The target is a DUF2442 domain-containing protein from Hymenobacteraceae, and the sequence used may be just one domain of it. Its binding site centred on a loop rich in aromatic, aliphatic and acidic side chains, flanked by short helices and a strand. The binder was an 87-residue miniprotein. All structures and outcomes here were computed, with nothing measured in a lab.

Target sequence: MKFIVIPPAAKASSQYVRVESAQLVAPYTLAITFNTGETRTVDFGPFLRASHHPAVRAYLDEARFQEFEVVGGNLNWHDYDLIFPVADLYAGSIS

Starting binder: MRNYKKITKKDFEEIKEIIEEFAEKEGVDVDIEYRENIYGLNFIDVTYDDEDTGEYLMEYLDENSSFKLLYEIGEYEGRFILKIWLL

Modelled complex:
């Protein structure tokens, strides 16, 4: 008689949430689609306006803000100028 | 946002040593980079070739270090990146 060992349920890819795509839907506001199939709307305006760092505040220029890319499972502005942990994007807790 | 701690150069070297120990034991190649964004948030990128390696590495880090780490995994140019933040 063979025993079939069922491993503990592998934590799904949702344990390693990553960004698949993002779309600008309003000023400083992205609709972010994750590998979970979920889309979350995140407004970065409060974070940018609250910053005292001039390089961060430069992203209040809407043309500069929209130059984001999806790279390596996350949002990336200009080679890590702005990057946020995916967990915070998914939770919507940027500010 | 969560309160992320600065990864000091000393912290990075300790974490890097653990990752290198893992890579030697498992016979895998990894590339390890210490990064900082424009407003001073630090993270570590570990680039590797096999998807499963990242899961084993996270487990090894959690078992062999005292750091509280947050992980993300992505894919870039046919390789995988484990991104590590300090909590």
């Amino acid at each position: 008689m063979k025993f079939i060992v069922i491993p503990p349920a592998a934590k799904a890819s949702s344990q390693y949430v990553r960004v698949e795509s993002a779309q600008l839907v309003a000023p400083y506001t992205l609709a972010i689609t994750f590998n979970t199939g979920e889309t979350r709307t995140v407004d970065f305006g409060p974070f940018l306006r609250a910053s005292h760092h001039p390089a961060v505040r430069a992203y209040l220029d809407e043309a500069r803000f929209q130059e984001f890319e999806v790279v390596g499972g996350n949002l990336n502005w200009h080679d890590y100028d702005l990057i946020f942990p995916v967990a915070d994007l998914y939770a919507g807790s940027i500010s | 946002m969560r309160n992320y701690k600065k990864i000091t150069k000393k912290d990075f070297e300790e974490i890097k040593e653990i990752i290198e120990e893992f890579a030697e034991k498992e016979g895998v190649d990894v590339d390890i980079e210490y990064r900082e964004n424009i407003y001073g948030l630090n993270f570590i990128d570990v680039t590797y070739d096999d998807e499963d390696t990242g899961e084993y590495l996270m487990e090894y880090l959690d078992e062999n270090s005292s750091f509280k780490l947050l992980y993300e995994i992505g894919e870039y140019e046919g390789r995988f990146i484990l991104k590590i933040w300090l909590l």

The target's central loop ran from Asp79 to Pro85, with Phe47, Ala55, Val56 and Tyr59 forming a neighbouring hydrophobic patch and Tyr16 offering another aromatic surface. Each variant was made from, and compared with, the best design so far. Edited residues always belong to the binder.

## Variant 1: positions 4 and 72

Tyr4→His with Glu72→Arg made the modelled interaction far weaker. Tyr4 had rested on target Pro85 and Asp88 and hydrogen-bonded to the latter, while Glu72 had bonded to target Asn74 and the Val86 backbone. Arginine cannot accept hydrogen bonds as glutamate does, which may have mattered, but the variant could not be placed reliably on the target. The starting design was retained.

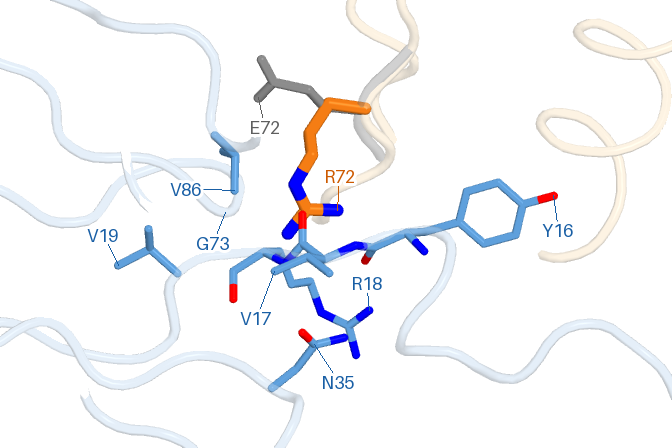
Glu72→Arg, laid onto the earlier pose near target Tyr16, Arg18 and Val86, with the old side chain gray, the new one orange and the target blue. These views use one predicted model apiece and draw its polar contacts as dashes; the text goes by what most predictions agree on, which may be fewer bonds.

## Variant 2: positions 50 and 73

Asp50→Tyr and Ile73→Ala gave a better predicted binder, and both were kept. Position 50 had no lasting target contact in either form. Ile73 had leaned on target Tyr16, whereas alanine only grazed target Arg18, Gly72 and Gly73. Elsewhere, the binder's Arg2 backbone bonded to target Asp88 and binder Leu41 met target Pro85, although binder Asp45 lost its bond to target Tyr80. A smaller side chain may have let the binder settle differently, but neither edit was tested alone.

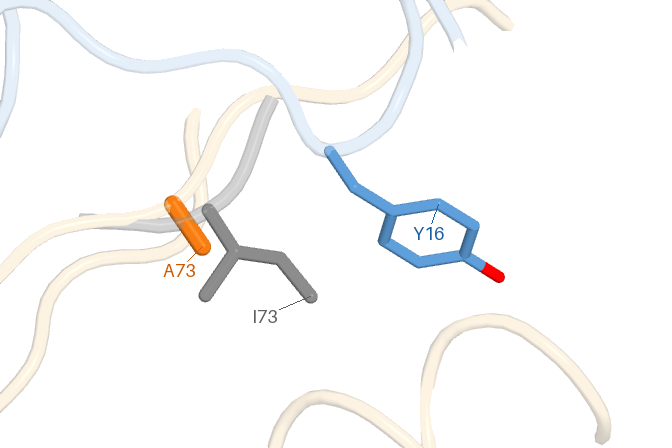
Ile73→Ala beside target Tyr16.

## Variant 3: positions 39 and 58

With Tyr39→Phe and Met58→Glu, the modelled interaction got stronger, and this became the best design so far. Phe39 gave up the tyrosine's hydrogen bond to the target Ile83 backbone, but kept target Phe47, Leu82 and Phe84 and added Val56. Such greasy surroundings plausibly suit a ring without a hydroxyl. Glu58 lay against target Tyr16, as methionine had, and also formed a hydrogen bond to it and a salt bridge with target Lys2. The pose shifted, bringing binder Ala73 and Leu82 onto Tyr16 too. Either edit could have driven the gain.

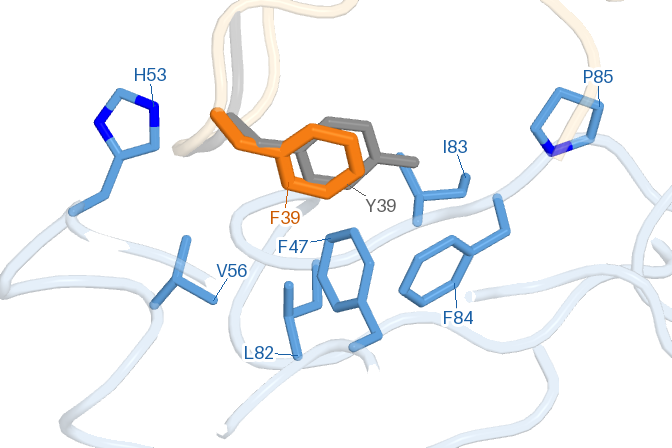
Tyr39→Phe among target Phe47, Val56, Leu82 and Phe84.

## Variant 4: positions 35 and 83

Arg35→Asp plus Lys83→Glu produced a much poorer predicted binder and was dropped. Arg35 had lain against target Tyr80, and Lys83 against target Ile83. No dependable pose emerged, but swapping two positive charges for negative ones near the target's Asp79 and Asp81 could well have caused repulsion.

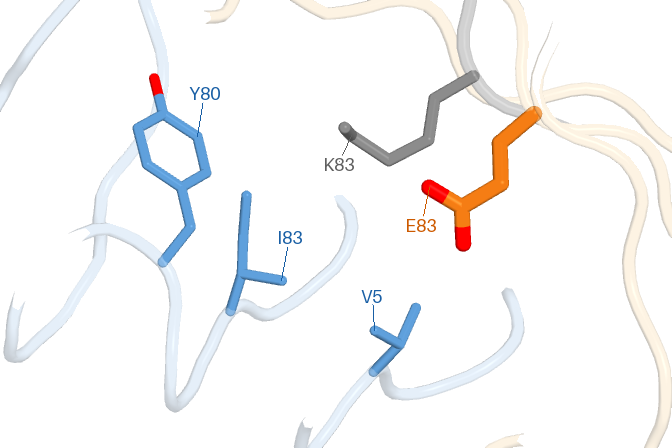
Lys83→Glu near target Val5, Tyr80 and Ile83.

## Variant 5: positions 35, 37 and 58

The combination of Arg35→Thr, Asn37→Ala and Glu58→Arg sharply weakened the modelled interaction, so it was not kept. Thr35 still reached target Tyr80, but Ala37 could not make the asparagine's hydrogen bond to the target Ile83 backbone. Arg58 lost both the salt bridge to target Lys2 and the bond to target Tyr16, which it now merely brushed. Charge reversal near a lysine is a reasonable suspect, though the other edits may share the blame.

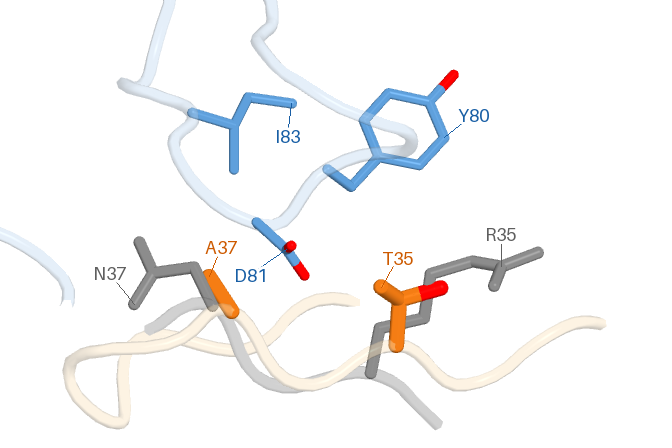
Asn37→Ala and Arg35→Thr beside target Tyr80, Asp81 and Ile83.

## Variant 6: positions 68 and 76

Lys68→Gln and Tyr76→Trp left predicted binding about the same, and the best design so far stood. Position 68 made no persistent contact before or after. Trp76 sat on target Val71 just as tyrosine had, so the larger ring apparently found nothing more to hold.

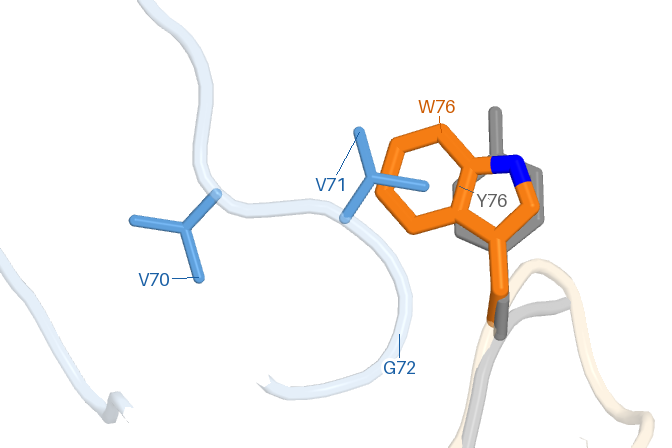
Tyr76→Trp next to target Val70, Val71 and Gly72.

## Variant 7: positions 58, 72 and 87

After Glu58→Asp, Glu72→Ala and Leu87→Arg, the modelled interaction was much weaker, and the edits were discarded. The shorter Asp58 still bonded to target Tyr16 but lost its packing there and the salt bridge to target Lys2. Ala72 touched target Val86 yet could bond to neither its backbone nor target Asn74. Position 87 had no stable contact either way. Losing polar anchors at both 58 and 72 probably outweighed a new salt bridge from binder Arg35 to target Asp79.

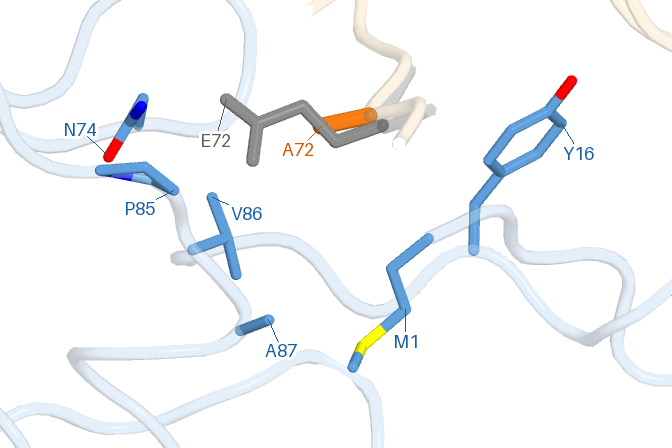
Glu72→Ala near target Asn74, Pro85, Val86 and Ala87.

## Variant 8: positions 4 and 55

A far poorer predicted binder came from Tyr4→Ser and Glu55→Arg, and neither was carried forward. Serine scarcely reached target Pro85 and Asp88, losing the tyrosine's packing and hydrogen bond. Backbone bonds from binder Met1 to target Ser93 and from binder Arg2 to target Asp88 also disappeared, suggesting that the ring had steadied the binder's N-terminus. Arg55, meanwhile, only skimmed target Tyr16, against which the glutamate had packed.

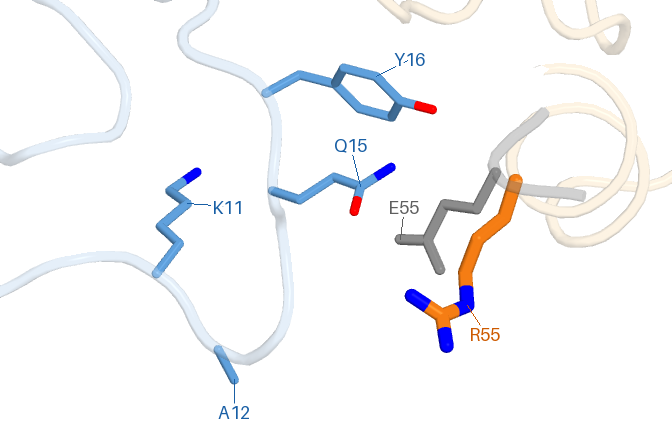
Glu55→Arg near target Lys11, Gln15 and Tyr16.

## Variant 9: positions 38 and 55

Ile38→His together with Glu55→Pro weakened the modelled interaction and was set aside. Ile38 had nestled against target Ala55, Val56, Tyr59, Asp81 and Leu82. Histidine kept the backbone pairing with Asp81 and added a side-chain bond to it, but lost Val56, Tyr59 and Leu82, perhaps a poor trade in a hydrophobic patch. Pro55 touched target Lys11 instead of Tyr16, and binder Glu58 stopped packing on Tyr16 as well. Proline may have disturbed the helix that carries both.

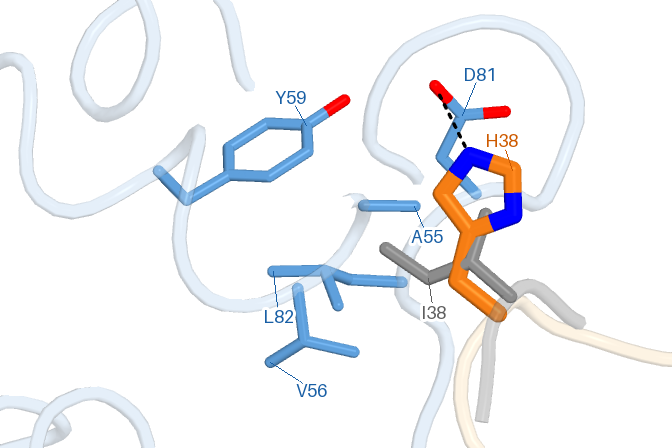
Ile38→His against target Ala55, Val56, Tyr59, Asp81 and Leu82.

## Variant 10: positions 38 and 76

Predicted binding hardly moved with Ile38→Leu and Tyr76→Lys, so neither was adopted. Leucine lost target Tyr59 and Leu82 but held Ala55, Val56 and the backbone pairing with Asp81, so another aliphatic residue seemed adequate. Lys76 took the ring's place on target Val71. New salt bridges, from binder Arg35 to target Asp79 and binder Glu59 to target Lys11, may have offset small losses.

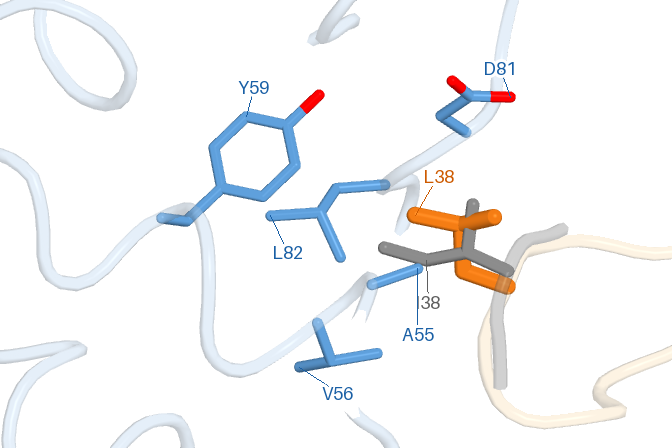
Ile38→Leu against target Ala55, Val56, Tyr59, Asp81 and Leu82.

## Variant 11: positions 37, 72 and 85

Asn37→Thr, Glu72→Asp and Trp85→Tyr made no appreciable difference to the modelled interaction and were not retained. Thr37 lost the bond to the target Ile83 backbone, and Tyr85 kept target Pro85 but let go of Phe84. Asp72 no longer reached target Asn74, yet still bonded to the target Val86 backbone. Set beside the alanine in variant 7, this hints that the carboxylate's grip on the backbone was the more valuable contact.

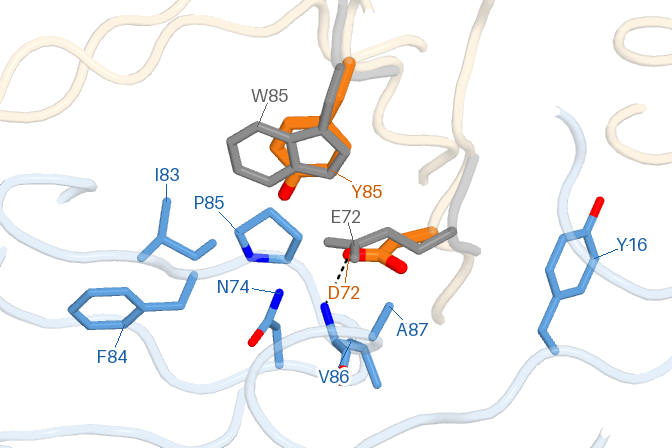
Glu72→Asp and Trp85→Tyr around target Asn74, Phe84, Pro85 and Val86.

## Variant 12: positions 35 and 41

Arg35→Ala and Leu41→Ile made for a much poorer predicted binder, and the best design so far remained. Alanine lost the arginine's contact with target Tyr80, and isoleucine lost the leucine's contact with target Pro85. Isoleucine branches closer to the backbone, which may have shortened its reach. The binder thus released the central loop in two places, and the cost cannot be divided between them.

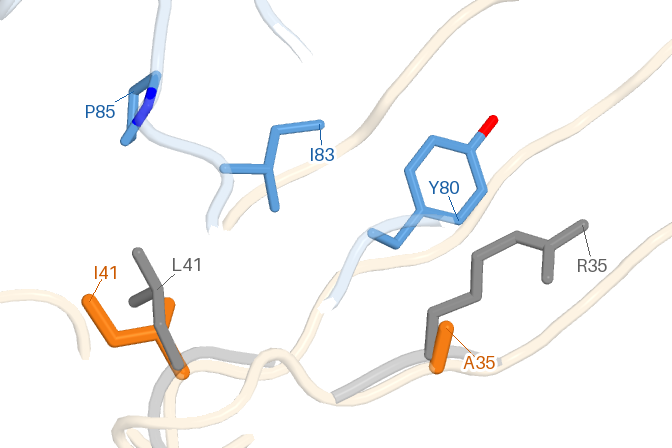
Arg35→Ala and Leu41→Ile near target Tyr80, Ile83 and Pro85.

## Variant 13: positions 70 and 72

The modelled interaction became far weaker with Leu70→Arg and Glu72→Leu, which were both rejected. Leu70 had packed against target Lys2 and Phe3, where arginine would bring like charges together. Leucine at 72 has no carboxylate to offer the target Val86 backbone. Both explanations are tentative, because the binding pose was too uncertain to read.

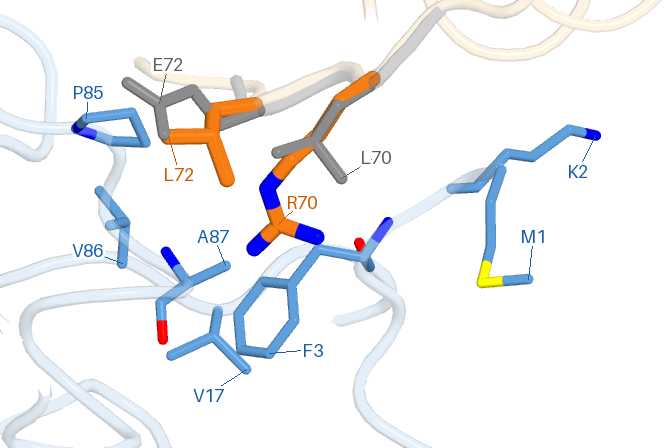
Glu72→Leu and Leu70→Arg, laid onto the earlier pose near target Lys2, Phe3, Pro85 and Val86.

## Variant 14: positions 37, 45 and 83

Asn37→Thr, Asp45→Glu and Lys83→Leu strengthened the modelled interaction, and all were carried forward. Asp45 had only just reached target Tyr80, whereas the longer glutamate packed against it and hydrogen-bonded to it. Thr37 again gave up the bond to the target Ile83 backbone, and Leu83 touched that residue more lightly than lysine had. Elsewhere, binder Arg35 gained a salt bridge and a hydrogen bond with target Asp79, and binder Gly74 paired backbones with target Gly72. Glu45 offers the most direct explanation, though it was never isolated.

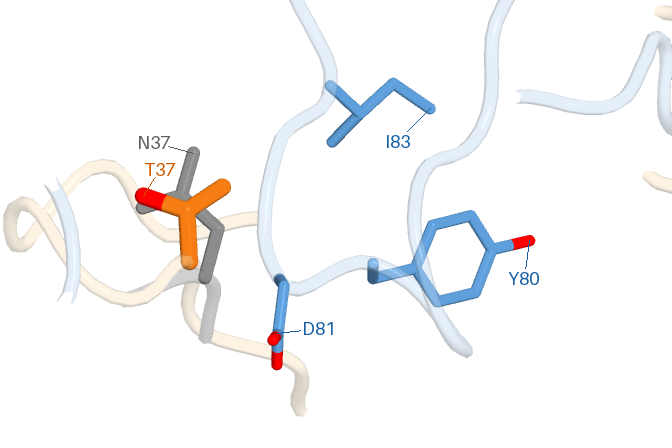
Asn37→Thr beside target Tyr80, Asp81 and Ile83.

## Variant 15: positions 38 and 74

Ile38→Arg with Gly74→Val yielded a far poorer predicted binder and went no further. No trustworthy pose was found. Arginine would put a long, charged side chain into the patch around target Val56 and Leu82, while valine might crowd the close backbone approach that Gly74 had made to target Gly72.

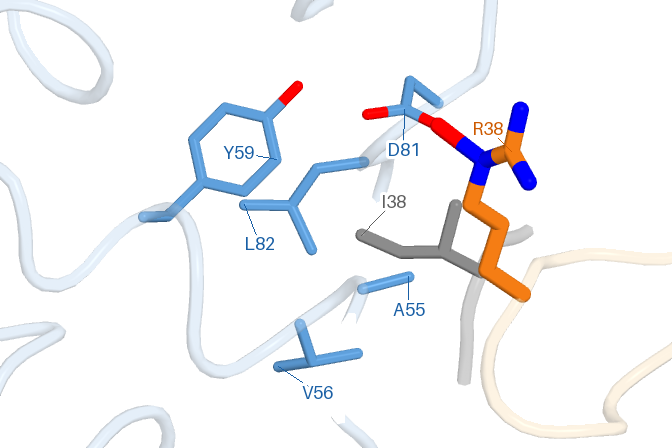
Ile38→Arg by target Ala55, Val56, Tyr59, Asp81 and Leu82.

## Variant 16: positions 52, 76 and 85

Asp52→Glu, Tyr76→His and Trp85→Tyr left the modelled interaction essentially unchanged and were not taken up. Position 52 had no regular partner on the target. His76 rested on target Val71, like every residue tried there, and Tyr85 again kept target Pro85 while losing Phe84, at no evident cost.

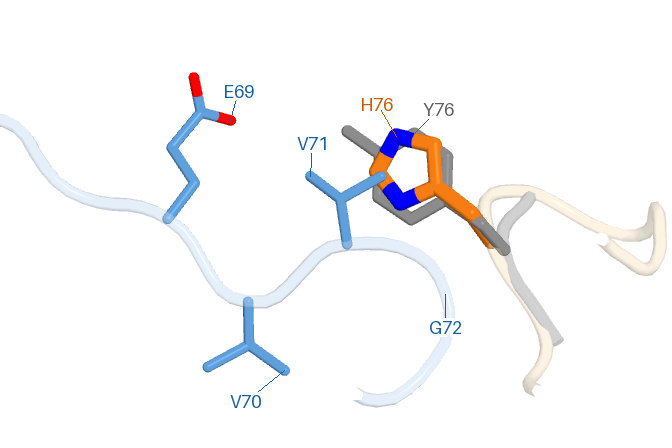
Tyr76→His next to target Glu69, Val70, Val71 and Gly72.

## What the target wants

The best design overall was variant 14, a far better predicted binder than the start, with a confidently modelled interface. It carried Asn37→Thr, Tyr39→Phe, Asp45→Glu, Asp50→Tyr, Met58→Glu, Ile73→Ala and Lys83→Leu.

Final binder: MRNYKKITKKDFEEIKEIIEEFAEKEGVDVDIEYRETIFGLNFIEVTYDYEDTGEYLEEYLDENSSFKLLYEAGEYEGRFILLIWLL

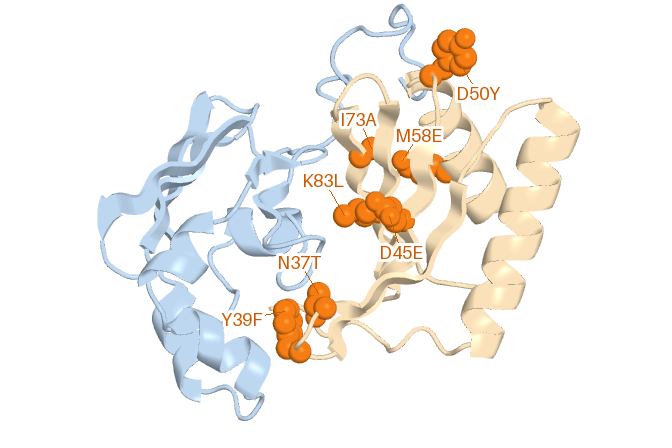
The final complex, with the target pale blue, the binder pale orange and the side chains that differ from the start as orange spheres.

Since edits always came in groups, each preference is an inference. The predictions favor a hydrophobic centre, with binder Ile38 or Leu38 and Phe39 against the target patch around Val56 and Leu82. Along the target's central loop, they favor binder Arg35 by Asp79 and Tyr80, Phe43 and Glu45 on Tyr80, and Leu41 and an aromatic residue at 85 on Pro85.

Around that centre, the models favor binder Tyr4 on target Pro85 and Asp88, an acid at 72 for the target Val86 backbone, and Glu58 with a small Ala73 at target Tyr16. Binder Gly74 sat close to target Gly72, while position 76 accepted varied side chains.

The predictions argue against replacing binder Tyr4 or Arg35, removing the carboxylate at 72, shortening Glu58 or reversing its charge, and putting polar or charged residues at 38. Arginine at 55 or 70, glutamate at 83 and valine at 74 also appeared only in much poorer predicted binders.